The target was copper resistance protein CopC from a Chthoniobacterales bacterium, a member of a family of copper-binding proteins. The site combined loops with a stretch of strand, and the binder was a nanobody.

Target sequence, possibly one domain of the protein: MSHLSALAAALTLLALQTSALAHSTLDRSEPKDGAILKELPNEIRIWFTEPIKVGLSTVEARNEAGHQIDRQDLRADKKEPVLVSLSLLPNLGVGTYRVSWTAVAQDMHVSKGSYSFRITP

Starting nanobody: DVQLVESGGGLVQPGGSLRLSCAASGRAFSNYPMGWFRQAPGKEREFVVAISWNGSTSDAVSLEGRFTISRDNAKNTVYLQINSLRPEDTAVYYCASFGPTNTITSDGRIIPQYWGQGTLVTVSS

Predicted structure:
Amino acid sequence: MSHLSALAAALTLLALQTSALAHSTLDRSEPKDGAILKELPNEIRIWFTEPIKVGLSTVEARNEAGHQIDRQDLRADKKEPVLVSLSLLPNLGVGTYRVSWTAVAQDMHVSKGSYSFRITP
Amino acid sequence: DVQLVESGGGLVQPGGSLRLSCAASGRAFSNYPMGWFRQAPGKEREFVVAISWNGSTSDAVSLEGRFTISRDNAKNTVYLQINSLRPEDTAVYYCASFGPTNTITSDGRIIPQYWGQGTLVTVSS
Repeated sequence: MSHLSALAAALTLLALQTSALAHSTLDRSEPKDGAILKELPNEIRIWFTEPIKVGLSTVEARNEAGHQIDRQDLRADKKEPVLVSLSLLPNLGVGTYRVSWTAVAQDMHVSKGSYSFRITP
Repeated sequence: DVQLVESGGGLVQPGGSLRLSCAASGRAFSNYPMGWFRQAPGKEREFVVAISWNGSTSDAVSLEGRFTISRDNAKNTVYLQINSLRPEDTAVYYCASFGPTNTITSDGRIIPQYWGQGTLVTVSS
């Protein structure tokens, strides 16, 4: 009785986890949303909730004037499938920077989002 | 105007390899993501692999890395290398371009803007 009950509960939990349609969304980033920095970052790192298709996804960083300040080299980490990186141009000035992303999950679902960080004197 | 033309399909034995080519017009190729999809008899068309304009690739996890996409921007050509072919890989293979504007279905999935006519790959013993 207890073995069958425990097995049924485990199968139920597994089914709930596997049946959810997953969009891959922002889990965390470096710099984080709202970060205030004095040192210029040389790249953006984003951990998504699930791996994304970098061949179909975009991540862009723009300054306050709307100019793109990344190197357009979005890449997935070989050891952490949920981690992507994007290099930044070296001469970032003081100001607010906006990171915008469009993530394509493994099942082709699309999600979008943005966040910002600031560089201060 | 916009053309994608696949070639290289045919009959192959299980365990074999095959290389497909896709010649694209500049409007379909440009700086857009390119991809391969396939449709087996009685099934819906499914994603196989994609490549960004700068060479980043993504494949369907279920295909276990047996499918490799590449692009030659000087020739406006996309390739699909298929290794360790299995009978379940039998399908019409379509080259696709995602274009400047992604088409998104009502349930939130991305699909290509432009499609080729397809090339048949048959895997039989």

Numbering runs sequentially along each chain, with no antibody scheme. Every structure and binding effect here was computed, not measured.

The nanobody's CDR2 lay against target Val54, Gly55, Gln72 and Leu74, while CDR3 ran along target Met108 to Val110. Below, edited residues are always the binder's, and the residues they touch are the target's. Each trial was built on, and compared with, the best design so far, the incumbent.

## Trial 1: A50H+D59G

In CDR2, Ala50 packed against Leu56, while Asp59 grazed Lys53 and Gln106. The variant looked like a worse binder in the prediction. His50 reached both Gly55 and Leu56, and binder Ser58 gained a hydrogen bond to Lys53, but CDR2 lost its bonds to Gln72 and Leu74. The bulky histidine may have displaced the loop.

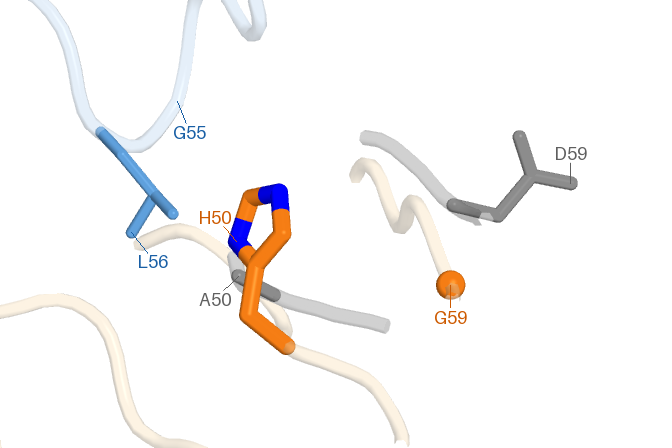
A50H+D59G beside target Gly55 and Leu56, with old side chains gray, new ones orange and target residues blue. The close-ups each come from a single predicted structure, whose polar contacts are dashed; only those that persist from model to model count as bonds in the text.

## Trial 2: S58F+F98D

Ser58 in CDR2 touched Lys53 and hydrogen-bonded to the backbone of Val54 and Gly55. Phe98 in CDR3 rested on Leu56. The predicted effect on binding was a large reduction. No reliable pose emerged, plausibly because one edit removed a bonding hydroxyl and the other put charge against a hydrophobic residue.

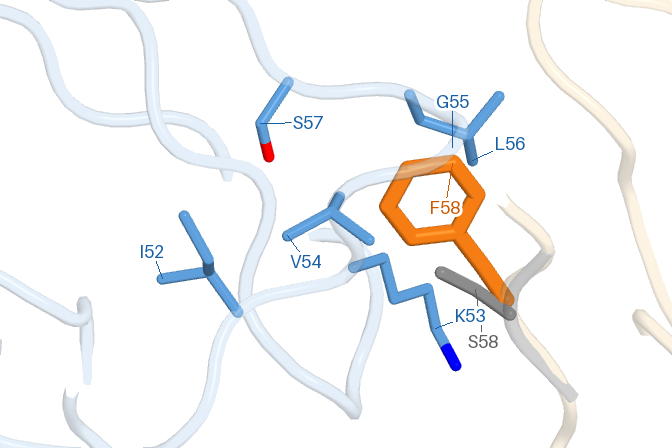
S58F, overlaid on the incumbent's pose, near target Lys53 to Leu56.

## Trial 3: D107E+I110M

In CDR3, Asp107 bonded through its backbone to His109. Ile110 contacted Val104, Met108 and Val110, and paired backbones with Met108. Given these edits, the model expected essentially unaltered binding. Both hydrogen bonds survived, though Met110 stopped packing against Met108. Conservative swaps probably suited these backbone-mediated contacts.

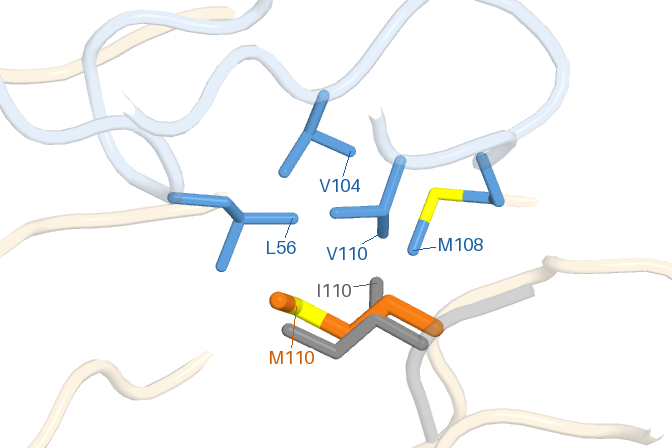
I110M among target Leu56, Val104, Met108 and Val110.

## Trial 4: S56D+F98I

Ser56 in CDR2 hydrogen-bonded to the Leu74 backbone, and Phe98 lay against Leu56. With both replaced, predicted binding was far poorer. The model could not place the binder confidently. Aspartate cannot donate a hydrogen bond as serine does, and isoleucine may not have matched the ring's reach.

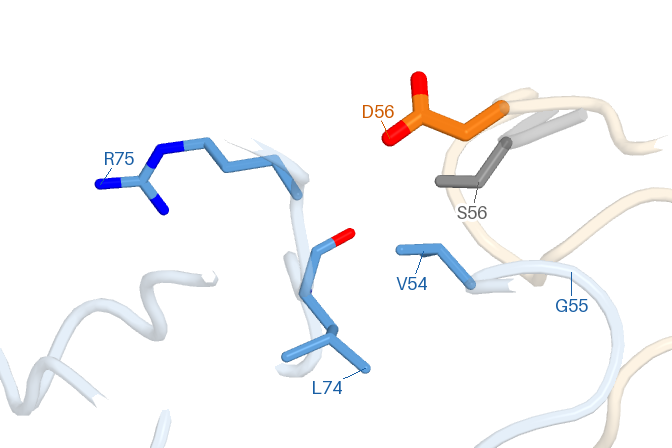
S56D near target Val54, Gly55, Leu74 and Arg75.

## Trial 5: P33F+R109H

Pro33 in CDR1 touched Leu56, and Arg109 in CDR3 lay along Met108 and His109. The edited binder was expected to bind much less tightly. Without a dependable pose, I could only guess that phenylalanine crowded Leu56 or that histidine lacked arginine's long packing surface.

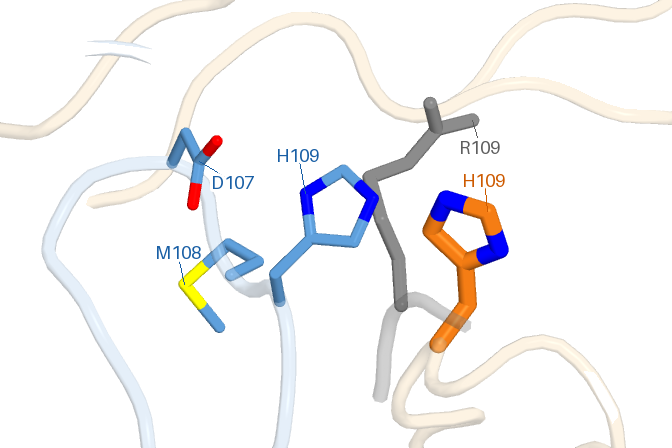
R109H beside target Asp107, Met108 and His109.

## Trial 6: S52G+G108I

Ser52 in CDR2 sat against Gly55, and Gly108 in CDR3 shared a backbone hydrogen bond with Val110. This variant looked like a far worse binder to the model. Its placement was uncertain. Glycine may have loosened CDR2, and branched isoleucine may have disrupted a CDR3 shape that favored glycine.

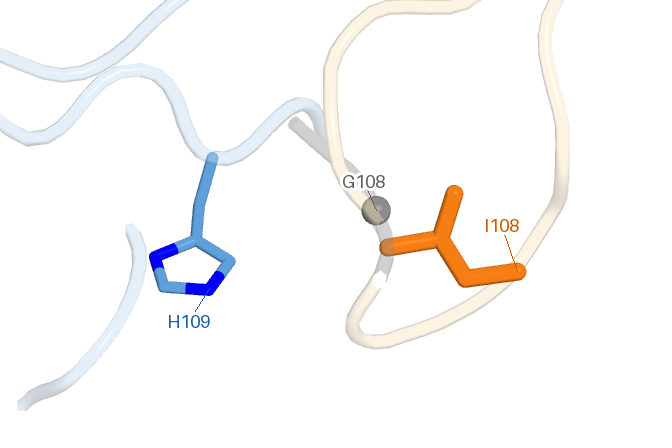
G108I next to target His109.

## Trial 7: S58F+F98K

Ser58 bonded to the Val54 and Gly55 backbone, and Phe98 covered Leu56. The computed effect was a steep drop in binding. As in trial 2, no convincing complex formed. Reversing the charge at binder position 98 rescued nothing, although S58F alone could have explained both results.

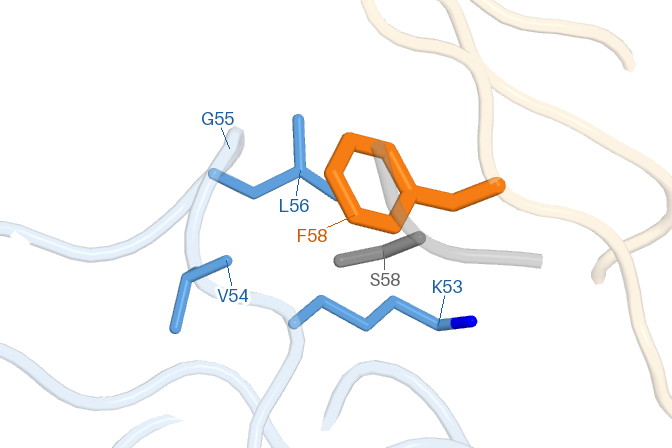
S58F against target Lys53, Val54, Gly55 and Leu56.

## Trial 8: S52D+S56G

These CDR2 serines met Gly55 and the Leu74 backbone, respectively. Given the pair of edits, the model expected greatly diminished binding. It found no trustworthy pose. A carboxylate pressed against target backbone, together with a lost hydroxyl, was a plausible cause.

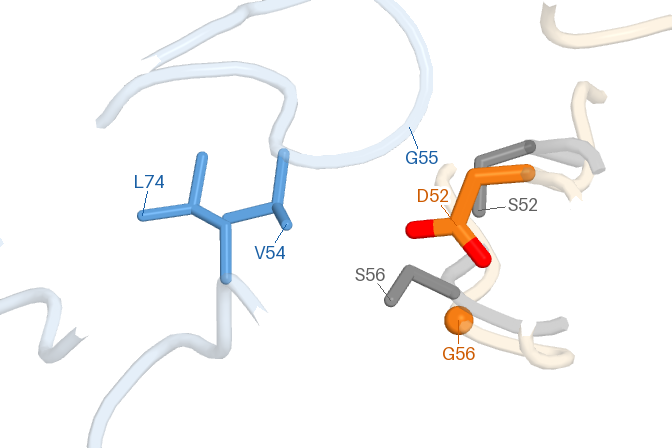
S52D+S56G near target Val54, Gly55 and Leu74.

## Trial 9: N102S+S106E

Neither Asn102 nor Ser106, both in CDR3, touched the target consistently. With these edits, predicted binding was comparable to the incumbent's. The replacements also stayed clear, which probably explained why the added charge was tolerated.

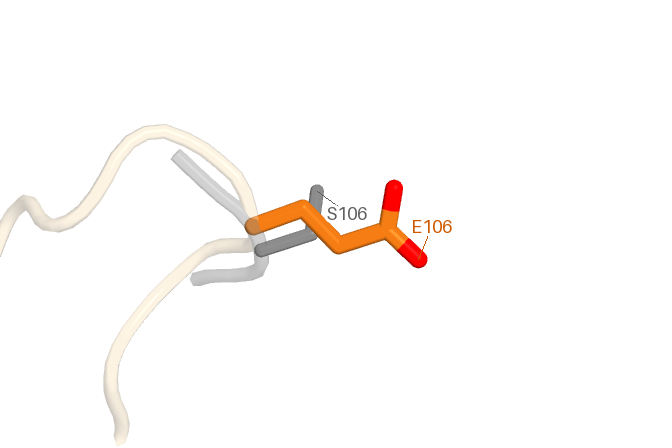
S106E, with no target residue close enough to draw.

## Trial 10: T101P+I110L

Thr101 in CDR3 had no lasting contact, while Ile110 packed against Val104, Met108 and Val110. The edited binder was expected to bind more tightly, and it became the incumbent.

Leu110 kept the backbone bond to Met108 but now packed against Leu56 and Val104, bridging the target's loop and strand. Leucine's shape may have fitted this hydrophobic patch better. Pro101 made no steady contact but could have stiffened CDR3, so the credit could not be divided.

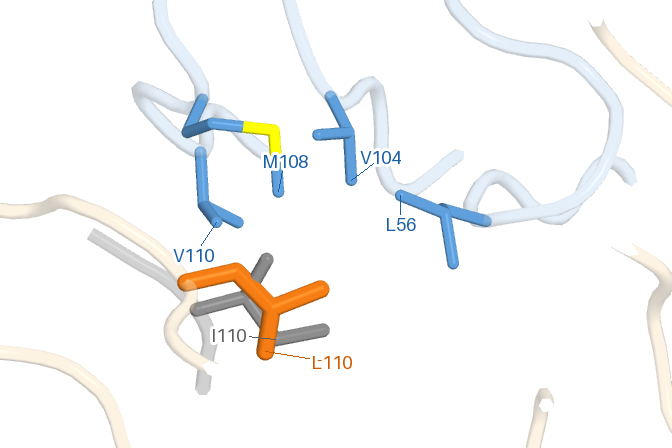
I110L among target Leu56, Val104, Met108 and Val110.

## Trial 11: S52A+S56D

Ser52 now both packed and paired backbones with Gly55, while Ser56 only brushed Val54, Gly55 and Leu74. The variant looked like a much worse binder in the prediction. Ala52 kept the packing but lost the bond, and Asp56 had no steady contact. Despite a new bond to Lys53, the binder also lost bonds to Gln72 and Val54, suggesting that these serines helped seat CDR2.

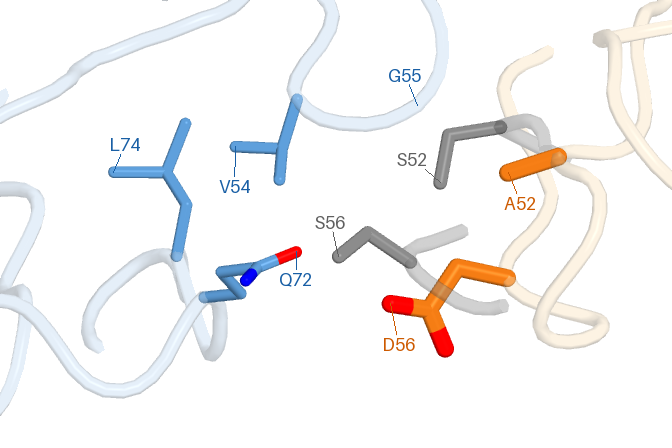
S52A+S56D near target Val54, Gly55, Gln72 and Leu74.

## Trial 12: N54G+S106E

Asn54 in CDR2 hydrogen-bonded to the Gln72 backbone, and Ser106 had no regular partner. The predicted effect was an improvement, and both edits were carried forward.

Gly54 only skimmed Gln72, and Glu106 stayed clear. However, binder Ser56 now packed against Val54, and binder Arg109 bonded to the backbone of target Asp107. Since S106E had been part of a neutral pair in trial 9, I suspected that glycine let CDR2 settle, repaying the lost bond.

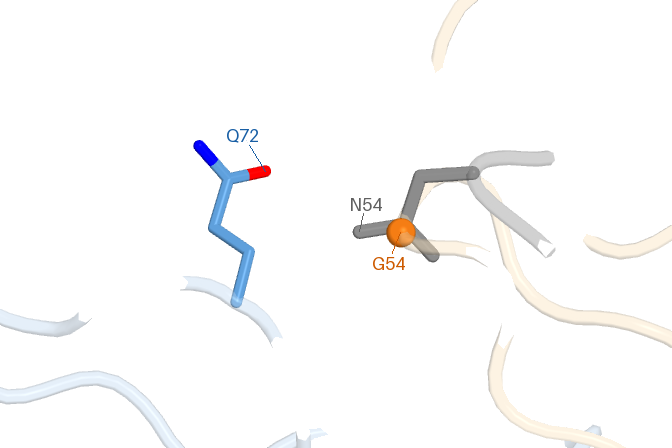
N54G beside target Gln72.

## Trial 13: P33L+D107Q

Pro33 rested on Leu56, and Asp107 made its backbone bond to His109. Given these edits, the model expected sharply diminished binding. Leu33 still touched Leu56, joined by binder framework residue Phe47, but Gln107 merely grazed His109. Crowding at Leu56 or the lost bond could have been responsible.

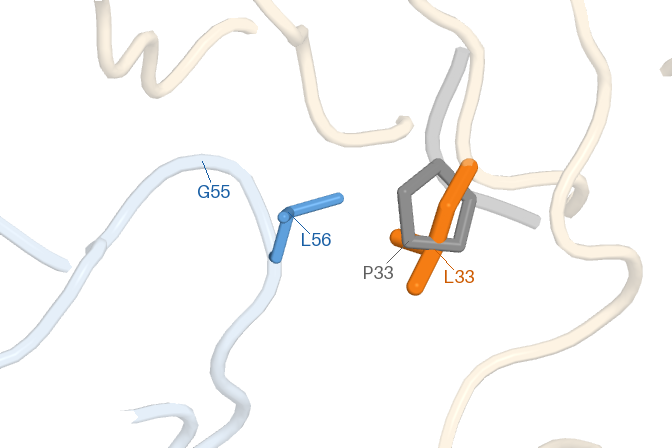
P33L beside target Gly55 and Leu56.

## Trial 14: P33L+G108N

Pro33 contacted Leu56, and Gly108 paired backbones with Val110. With both changed, predicted binding was much poorer. Both contacts persisted, and Asn108 even added a bond to the Val110 backbone, so contacts did not explain the drop. Strain from enlarging either residue was possible.

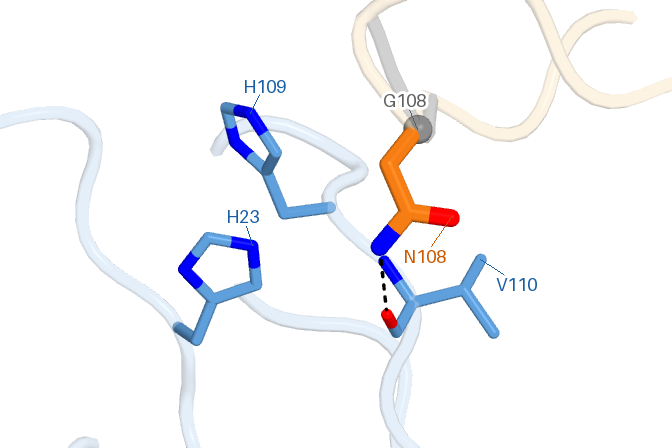
G108N near target His23, His109 and Val110.

## Trial 15: S56P+D107S

Ser56 packed against Val54 and bonded to Leu74, while Asp107 bonded to His109. This binder was expected to bind far less tightly. Pro56 kept the packing but lost the Leu74 bond, and binder Pro33 left Leu56. Ser107 retained its bond, pointing toward proline, which has no hydrogen bond donor, although losing the acidic side chain might also have mattered.

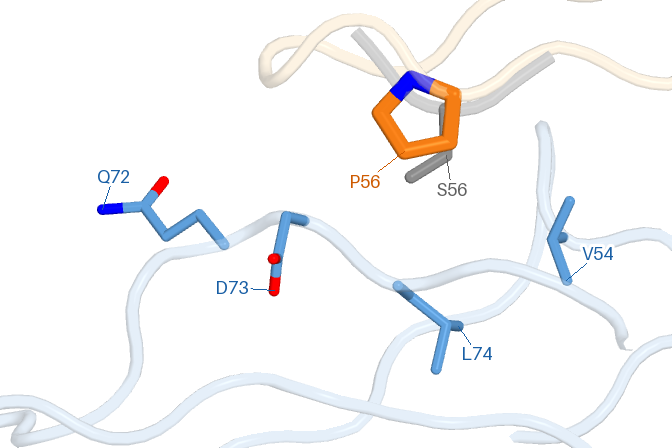
S56P near target Val54, Gln72, Asp73 and Leu74.

## Trial 16: S58M+G108V

Ser58 held the Val54 and Gly55 backbone, and Gly108 held that of Val110. The variant looked like a far worse binder to the model. No credible pose was found. As in earlier trials at these positions, larger side chains probably obstructed a close approach to the target's backbone.

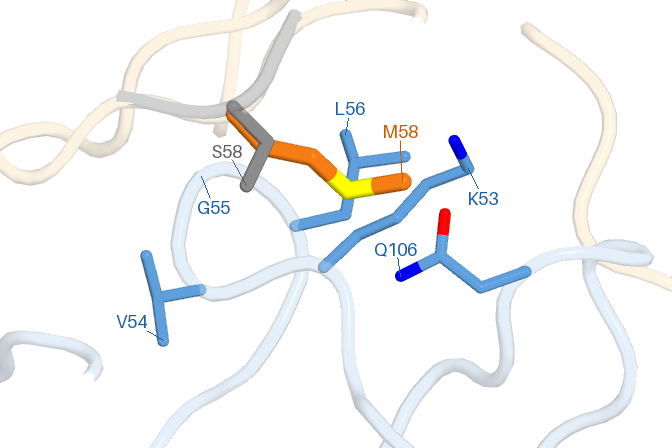
S58M, overlaid on the incumbent's pose, near target Lys53 to Leu56 and Gln106.

## Trial 17: P33A+W53P

Pro33 packed against Leu56, while Trp53 in CDR2 only brushed Gln72. The computed effect on binding was an improvement, making this the incumbent.

Ala33 lightly touched Gly55 and Leu56, Pro53 had no steady contact, and binder Leu110 gained packing against Met108. Since phenylalanine and leucine at binder position 33 had accompanied large losses, a smaller residue may have eased crowding. Proline could also have steadied CDR2.

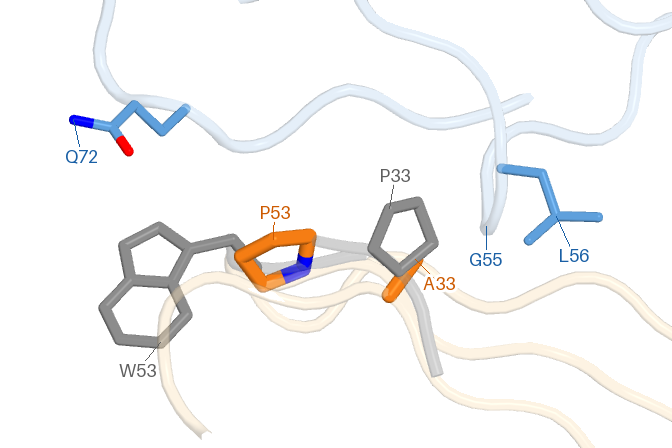
P33A+W53P near target Gly55, Leu56 and Gln72.

## Trial 18: Y32N+I104V

Tyr32 in CDR1 had no persistent contact, and Ile104 in CDR3 packed against Val110. Given these edits, the model expected about the same binding, so the incumbent stayed. Asn32 remained clear, the new valine kept the contact, and binder Leu110 also reached Val110. The shorter hydrophobic side chain apparently sufficed.

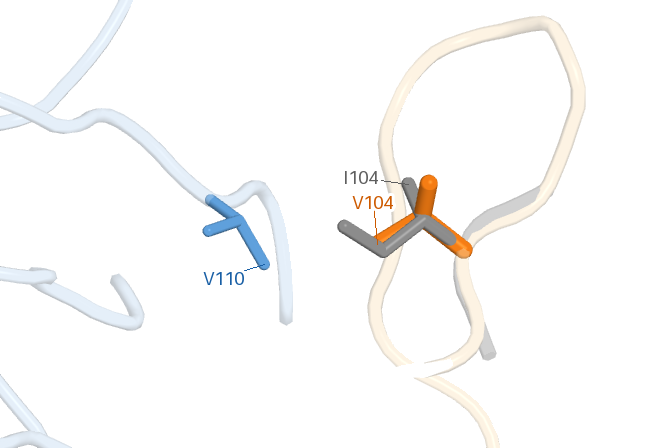
I104V beside target Val110.

## What the predictions favored

The best design came from trial 17 and carried P33A+W53P+N54G+T101P+S106E+I110L. It had a confidently modelled interface and was predicted to bind far better than the start.

Final sequence: DVQLVESGGGLVQPGGSLRLSCAASGRAFSNYAMGWFRQAPGKEREFVVAISPGGSTSDAVSLEGRFTISRDNAKNTVYLQINSLRPEDTAVYYCASFGPPNTITEDGRLIPQYWGQGTLVTVSS

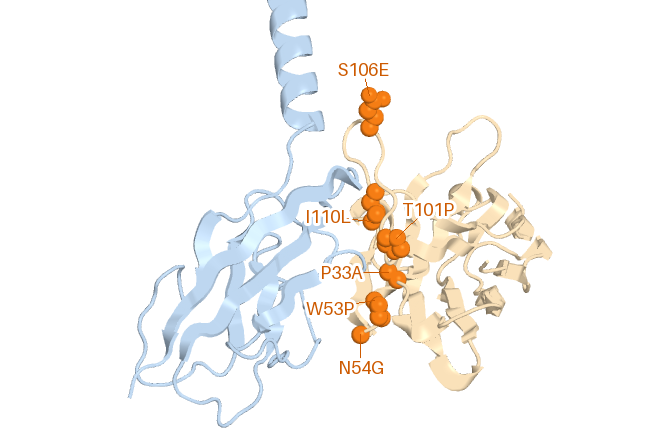
The final complex, with the target pale blue, the binder pale orange and side chains differing from the start as orange spheres.

Since edits came in pairs, preferences at single positions remained inferences. The predictions favored small hydroxyl-bearing residues in CDR2, where binder Ser52, Ser56 and Ser58 met the target backbone at Val54, Gly55 and Leu74. Around target Leu56 they favored hydrophobic cover from binder Ala50, Phe98 and Leu110, with a small residue at binder position 33. Binder Phe47 packed against target Lys53.

Along the target's strand, they favored backbone bonds from binder Asp107, Gly108 and Leu110 to His109, Val110 and Met108, respectively. Packing came from the long binder Arg109 and an aliphatic residue at binder position 104, and binder position 107 fared best when acidic.

The changes to avoid, by these predictions, were added bulk at binder positions 33, 50, 58 and 108, aspartate at 52 or 56, and loss of the aromatic ring at 98 or the arginine at 109. Room for change lay mostly at the edges of the interface, where glycine and proline may have helped shape the loops.